Student: The target is the HK97 gp10 family phage protein from Xanthobacter tagetidis: MVGARRLVSPAVQRAMIETLGQAGDKTRTAVRRALWRQTAAKKYGTIVAATRSYILPAVLEYRIEAKGKGLPIEEFKGLRVTRRGVAAAPWNSARTFKRSFANGGYRARLGSARFPVRRLFGPSMPKELIKDQSAETFERTGAAEVAAILPRRVGRLMP

The starting minibinder is: MSEEKRRRIEKLVKELIEENKDKPSTYLPFEIKINKDGTVLFSAKPSPEFKEFMEEIDEILKE

Tutor: Every structure and binding effect we discuss is computed, not measured.

Student: The first round mutates the binder with Glu10→Arg and Leu28→Gln. Glu10 rests against target Gly155, and Leu28 grazes target Val146 and Leu150. Is predicted binding worse or better?

Tutor: Worse. The variant has no reliable pose, so its contacts cannot explain why. The starting design remains the running best.

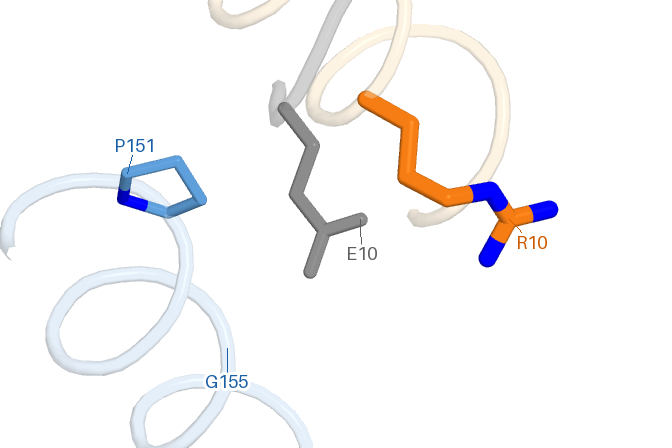
Glu10→Arg near target Pro151 and Gly155, with the old side chain gray, the new one orange and target residues blue. Here and below, any dashes link polar atoms that lie close in one sampled model; some don't hold up in repeat predictions, and the text doesn't count them.

Student: Next come Leu28→Asn, at that same grazing position, and Glu59→Arg, which has no lasting target contact. Is this a stronger binder or a weaker one?

Tutor: Neither; predicted binding is about equivalent. Neither new side chain settles against the target, suggesting that both positions are peripheral in this pose.

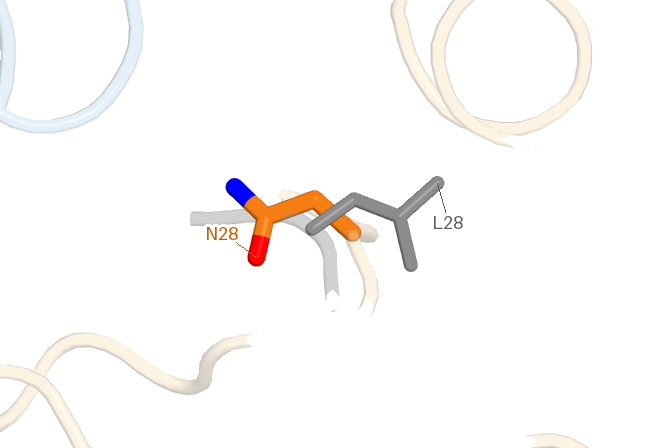
Leu28→Asn, with no target residue close enough to show.

Student: Pro24 just brushes target Glu139, while Asp58 touches target Val8 and hydrogen-bonds to the Ser9 backbone. What do Pro24→Arg and Asp58→Val do to the interaction?

Tutor: Nothing notable; it is predicted to hold. Neither replacement makes a steady contact, so the aspartate's hydrogen bond seems dispensable here.

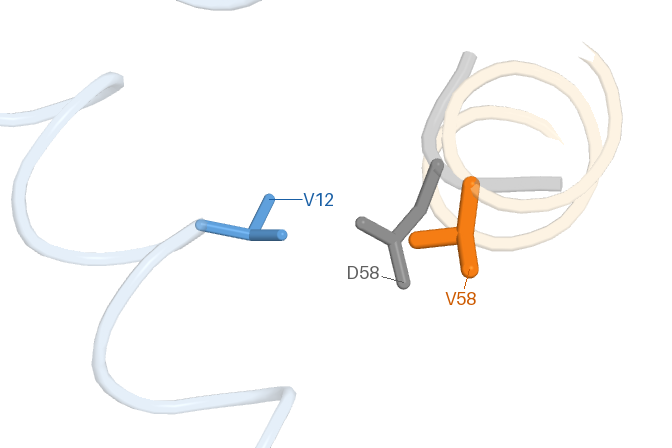
Asp58→Val near target Val12.

Student: Ile9 lies against target Val154 and Met158, and Lys51 against target Leu7. Would you expect Ile9→Val with Lys51→Ala to destabilise the complex?

Tutor: No, predicted stability stays about the same. Val9 keeps only Val154, and Ala51 loses contact. These edges apparently tolerate shorter side chains.

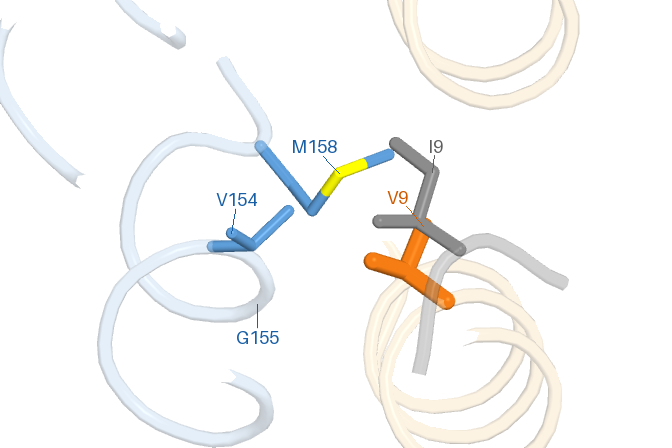
Ile9→Val beside target Val154, Gly155 and Met158.

Student: Val13 meets target Leu150, Pro151 and Val154, and Leu61 meets target Met158. How does a variant with Val13→Ala and Leu61→Asp bind?

Tutor: Much like the running best, in the prediction. Ala13 retains only Pro151, and Asp61 touches target Leu157. The contacts do not explain why losing hydrophobic packing costs so little.

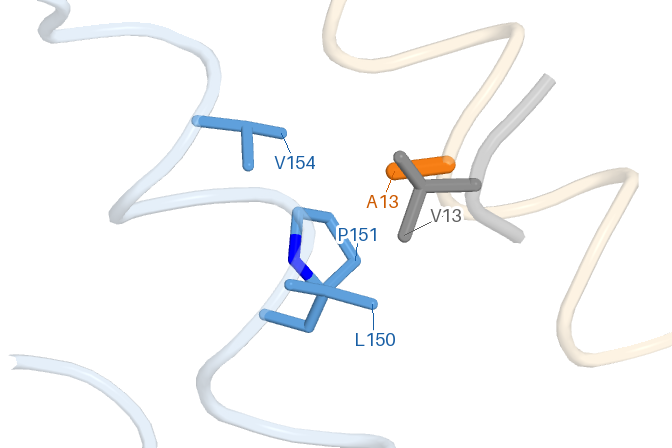
Val13→Ala facing target Leu150, Pro151 and Val154.

Student: Arg6 touches target Gly155 and Met158. Val40, in the binder's second strand, pairs with the backbone of target Ile64 and packs against Ile64, Leu129, Ile130 and Phe138. Is binding worse or better with Arg6→Ile and Val40→Phe?

Tutor: Worse, by prediction, and no dependable pose emerges. Phenylalanine may overfill that hydrophobic pocket, but either mutation could be responsible.

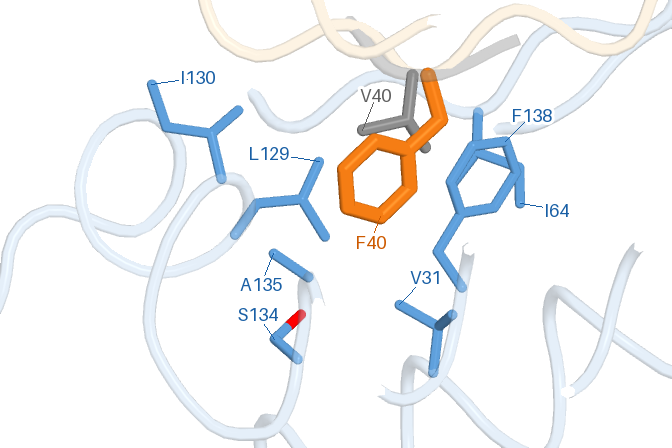
Val40→Phe among target Ile64, Leu129, Ile130 and Phe138.

Student: Phe42 pairs with the backbone of target Tyr62 and touches Leu20, Gly24, Tyr62 and Phe138. Ser43 hydrogen-bonds to target Glu61. Do Phe42→Met and Ser43→Gln make a stronger or weaker binder?

Tutor: Neither; the predictions are comparable. Met42 keeps the pairing and packs against target Tyr62, Phe138 and Gly142, while Gln43 still bonds to Glu61. Each seems to take over its predecessor's role.

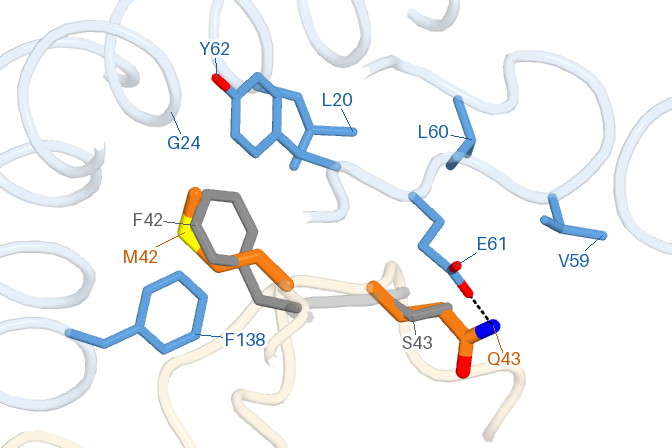
Phe42→Met and Ser43→Gln near target Leu20, Glu61, Tyr62 and Phe138.

Student: What do Asn20→Tyr and Phe42→Arg do? Asn20 has no steady target contact, and Phe42 occupies that same hydrophobic site.

Tutor: They greatly tighten the predicted interaction, and this becomes the running best. The pose shifts: Tyr20 packs against target Ala143 and Val146, and the binder's strand slides two residues along, pairing Arg42 with target Ile64.

Arg42 also lies against target Leu129, Ile130, Ala135 and Phe138, hydrogen-bonds to the Ala135 backbone and forms a salt bridge with Glu139. Its long hydrocarbon stem and charged tip plausibly suit a greasy site with an acidic rim, though Tyr20 may share the credit.

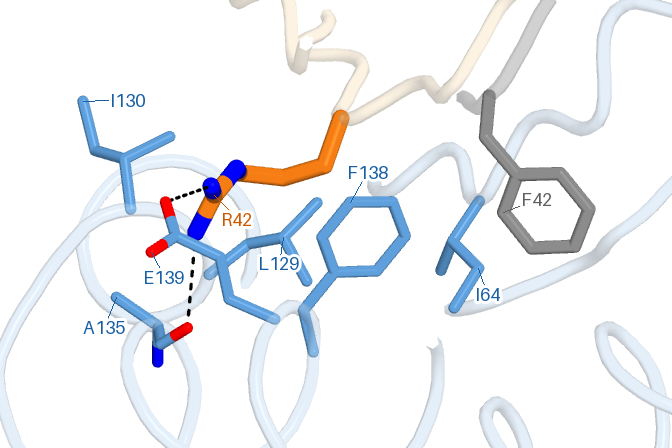
Phe42→Arg with target Ile64, Leu129, Ile130, Ala135, Phe138 and Glu139.

Student: From that design, would you expect Ile9→Met and Arg42→Asn to destabilise the complex? Ile9 now touches only target Met158, and Arg42 has the contacts you just described.

Tutor: Yes, the predicted loss is large. Met9 still touches Met158. Asn42 keeps the strand pairing and Phe138 contact and bonds to the target Leu129 backbone, but loses the salt bridge and most packing. It is probably too short for this site.

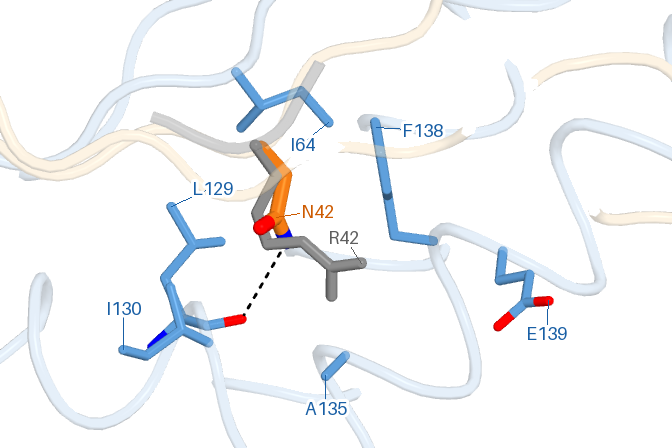
Arg42→Asn near target Ile64, Leu129, Phe138 and Glu139.

Student: Arg6 now hydrogen-bonds to the backbone of target Met158 and Pro159, and Leu61 rests on target Leu157. How does binding compare after Arg6→Gln and Leu61→Glu?

Tutor: It is predicted to be far weaker, with no trustworthy pose. Removing a positive charge and adding a negative one near the target's C-terminal end may be unfavorable, but that is conjecture.

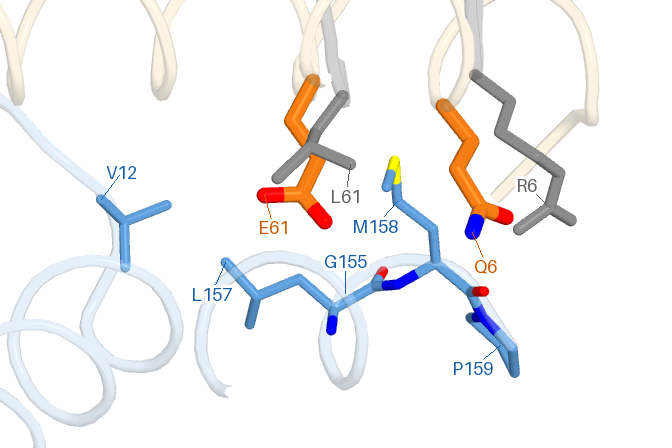
Arg6→Gln and Leu61→Glu near target Leu157, Met158 and Pro159.

Student: Gly38 skims target Pro126, and Phe53 packs against target Leu150. Is binding worse or better with Gly38→Ser and Phe53→Tyr?

Tutor: Much worse, as modelled. The pose moves, Ser38 meets target Arg63 and Glu65, and Tyr53 has no stable contact. Glycine may permit a backbone shape the strand needs, or the tyrosine hydroxyl may suit a hydrophobic site poorly.

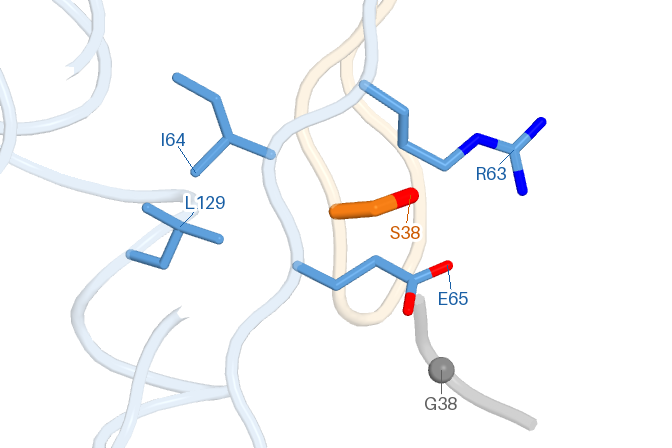
Gly38→Ser near target Arg63, Ile64, Glu65 and Leu129.

Student: What about Arg42→Tyr and Lys45→Tyr? Arg42 bridges to target Glu139, and Lys45 touches target Glu61. Stronger or weaker?

Tutor: A far weaker binder is predicted. Tyr42 pairs with target Tyr62 and packs against Leu20 and Phe138, while Tyr45 pairs with target Val59. The strand has slipped back, perhaps because a ring prefers the original phenylalanine site.

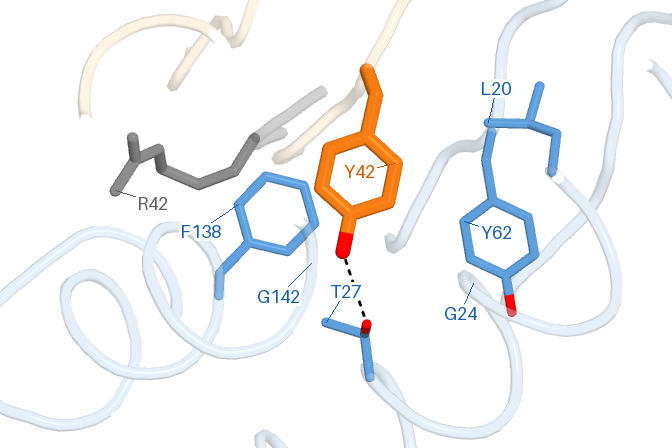
Arg42→Tyr among target Leu20, Tyr62, Phe138 and Gly142.

Student: Phe30 lies against target Phe138 and Glu139, as Arg42 does. What do Phe30→Tyr and Arg42→Leu do to the interaction?

Tutor: They loosen it greatly in the prediction. Tyr30 moves to target Ala143 and Val146. Leu42 touches target Leu20 and Val146 and again pairs with Tyr62. Hydrophobic residues at 42 seem to favor the original strand alignment, although Tyr30 could contribute.

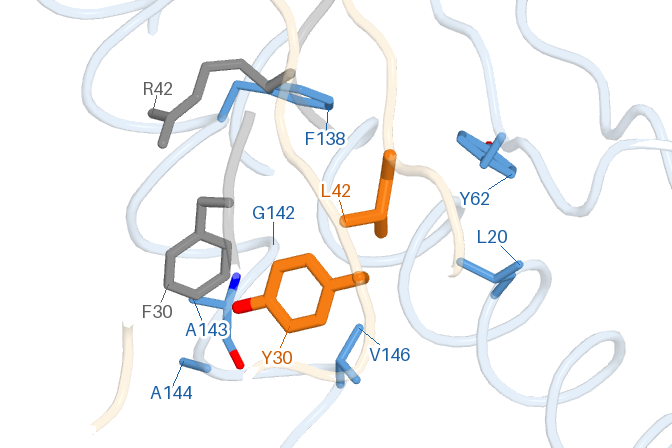
Arg42→Leu and Phe30→Tyr near target Leu20, Tyr62, Ala143 and Val146.

Student: Ile32 touches target Ile130. Asp58 contacts target Val8, Ser9 and Val12, hydrogen-bonding to Ser9. Would Ile32→Leu and Asp58→Gln destabilise the complex?

Tutor: No, computed stability is about the same. Leu32 only grazes Ile130, while Gln58 reproduces the aspartate's contacts, so charge seems unnecessary there. Binder Arg42 loses its salt bridge, suggesting that this bond alone does not explain arginine's value.

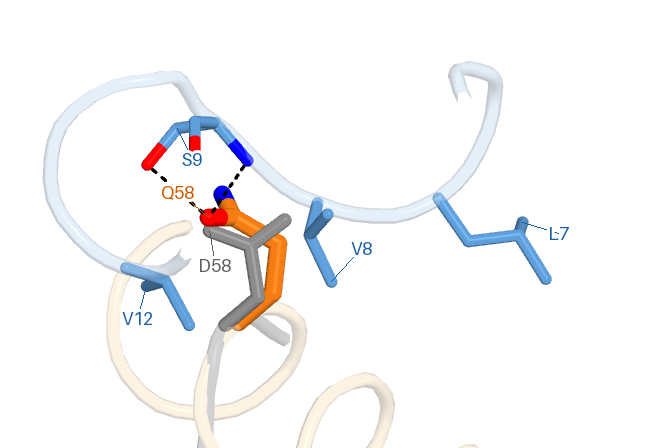
Asp58→Gln beside target Leu7, Val8, Ser9 and Val12.

Student: Arg6 holds the target's last two residues, while Val40 now pairs with target Ala66 and touches Pro126. How does the variant with Arg6→Glu and Val40→Gly bind?

Tutor: Far more weakly, according to the prediction. Glu6 touches target Met158 but loses the hydrogen bonds, since it cannot donate them. Gly40 keeps the pairing but loses the packing, and its flexibility may weaken the strand. Either could account for the drop.

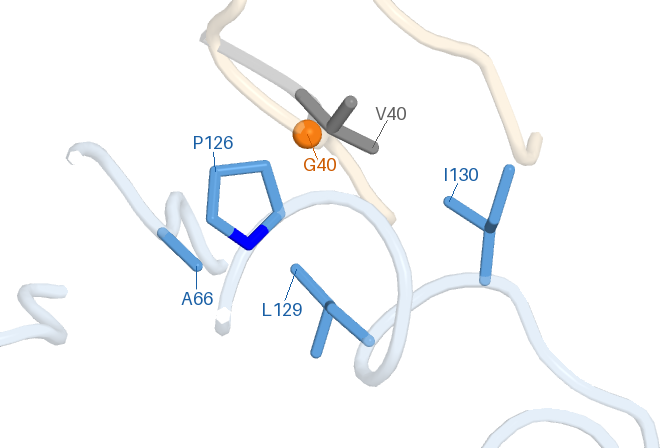
Val40→Gly near target Ala66, Pro126, Leu129 and Ile130.

Student: Gly38 barely reaches target Pro126, and Lys51 now has no lasting contact. Is binding worse or better with Gly38→Ile and Lys51→Val?

Tutor: Predicted binding is much worse. Ile38 meets target Glu65 and Lys67, and Val51 meets target Gly3 and Ala4. The pose shifts, as it did with Ser38, and binder Pro24 again leaves target Ala143. That hints that glycine matters, though neither round isolates it.

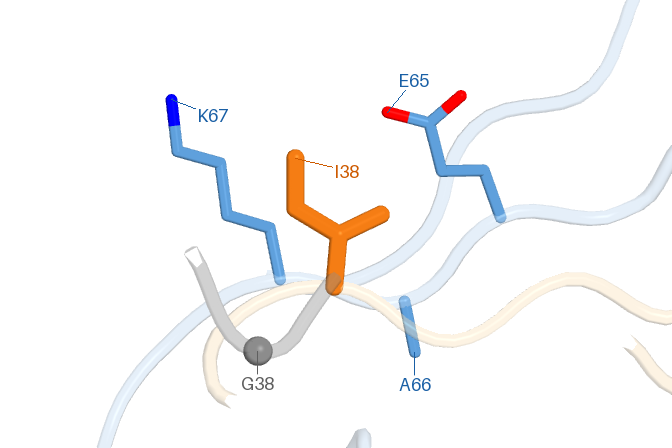
Gly38→Ile beside target Glu65, Ala66 and Lys67.

Student: Tyr20 covers target Ala143 and Val146, and Val40 sits by target Ala66 and Pro126. Do Tyr20→Phe and Val40→Thr give a stronger or weaker binder?

Tutor: Neither; it is predicted to bind about equally. Phe20 keeps both contacts, so the hydroxyl appears unnecessary. Thr40, branched like valine, preserves the pairing, touches target Pro126 and Ile130, and hydrogen-bonds to the Pro126 backbone. We still keep Tyr20 and Val40.

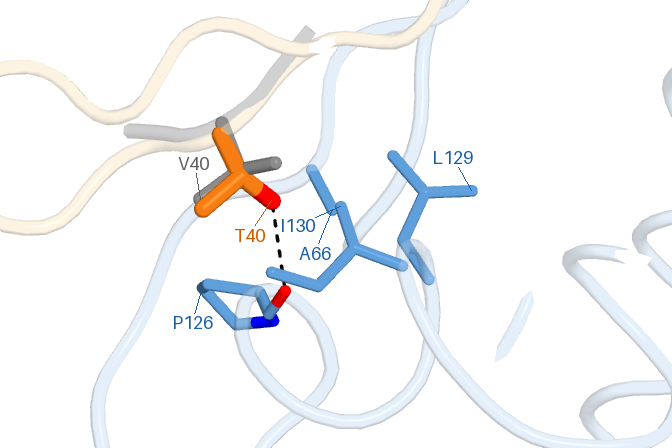
Val40→Thr near target Ala66, Pro126, Leu129 and Ile130.

Student: Phe30 rests on target Phe138 and Glu139, and Leu41 on target Arg63 and Glu65. What do Phe30→Arg and Leu41→Val do?

Tutor: They tighten the predicted interaction, giving a new running best. Both keep their predecessors' contacts, and Arg30 adds a salt bridge to target Glu139, alongside that of binder Arg42. The added charge pairing is a plausible cause, but valine's preference for strands may also help.

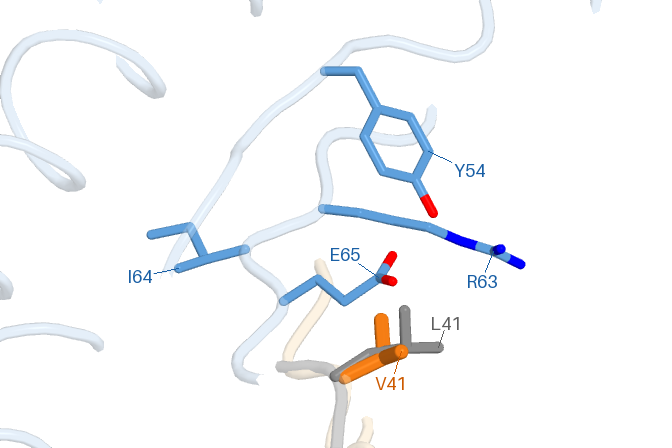
Leu41→Val beside target Tyr54, Arg63, Ile64 and Glu65.

Student: In that design, Ile17 touches target Ala147 and Pro151, while Tyr27 has no steady contact. Would you expect Ile17→Val and Tyr27→Leu to destabilise the complex?

Tutor: Yes, it is predicted to be less stable. Val17 keeps only Ala147, Leu27 makes no lasting contact, and binder Tyr20 loses target Ala143 and Val146. The shorter side chain may loosen the fit between the helices, though Leu27 could play a part.

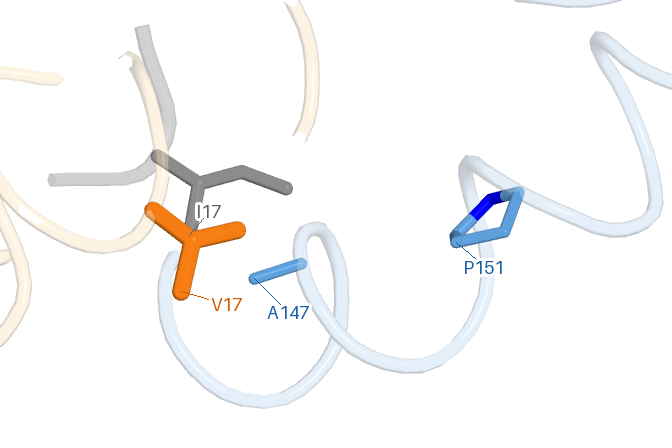
Ile17→Val facing target Ala147 and Pro151.

Student: Which design is best overall?

Tutor: The one carrying Asn20→Tyr, Phe30→Arg, Leu41→Val and Phe42→Arg. It has a confidently modelled interface and is predicted to bind far better than the start: MSEEKRRRIEKLVKELIEEYKDKPSTYLPREIKINKDGTVVRSAKPSPEFKEFMEEIDEILKE

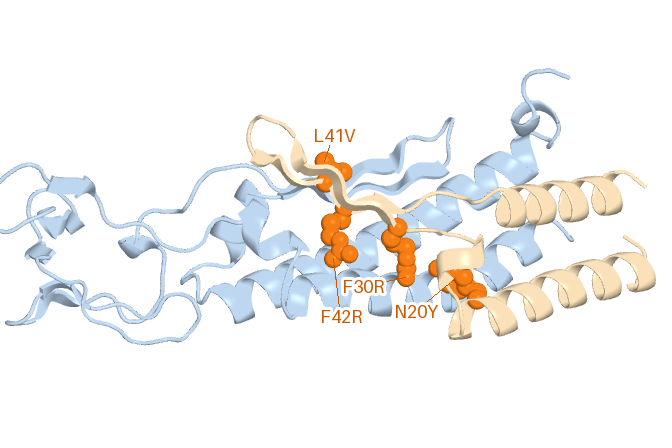
The final complex, with the target pale blue, the binder pale orange and the mutated side chains as orange spheres.

Student: What does this target want from a binder?

Tutor: The predictions favor a strand that pairs binder positions 40, 42 and 44 with target Ala66, Ile64 and Tyr62. They favor small branched side chains at 40 and 41, and arginines at 30 and 42, packing against target Phe138 and reaching Glu139.

On the binder's first helix, they favor an aromatic ring at 20 and isoleucine at 17 against the target surface from Ala143 to Pro151, with Arg6 bonding to the target's terminal backbone. On the second, aspartate or glutamine at 58 suits target Ser9.

They argue against short or hydrophobic replacements for Arg42, glycine or a bulky ring at 40, and replacing Arg6 or Gly38. Because every round changes two residues, each of these preferences remains an inference.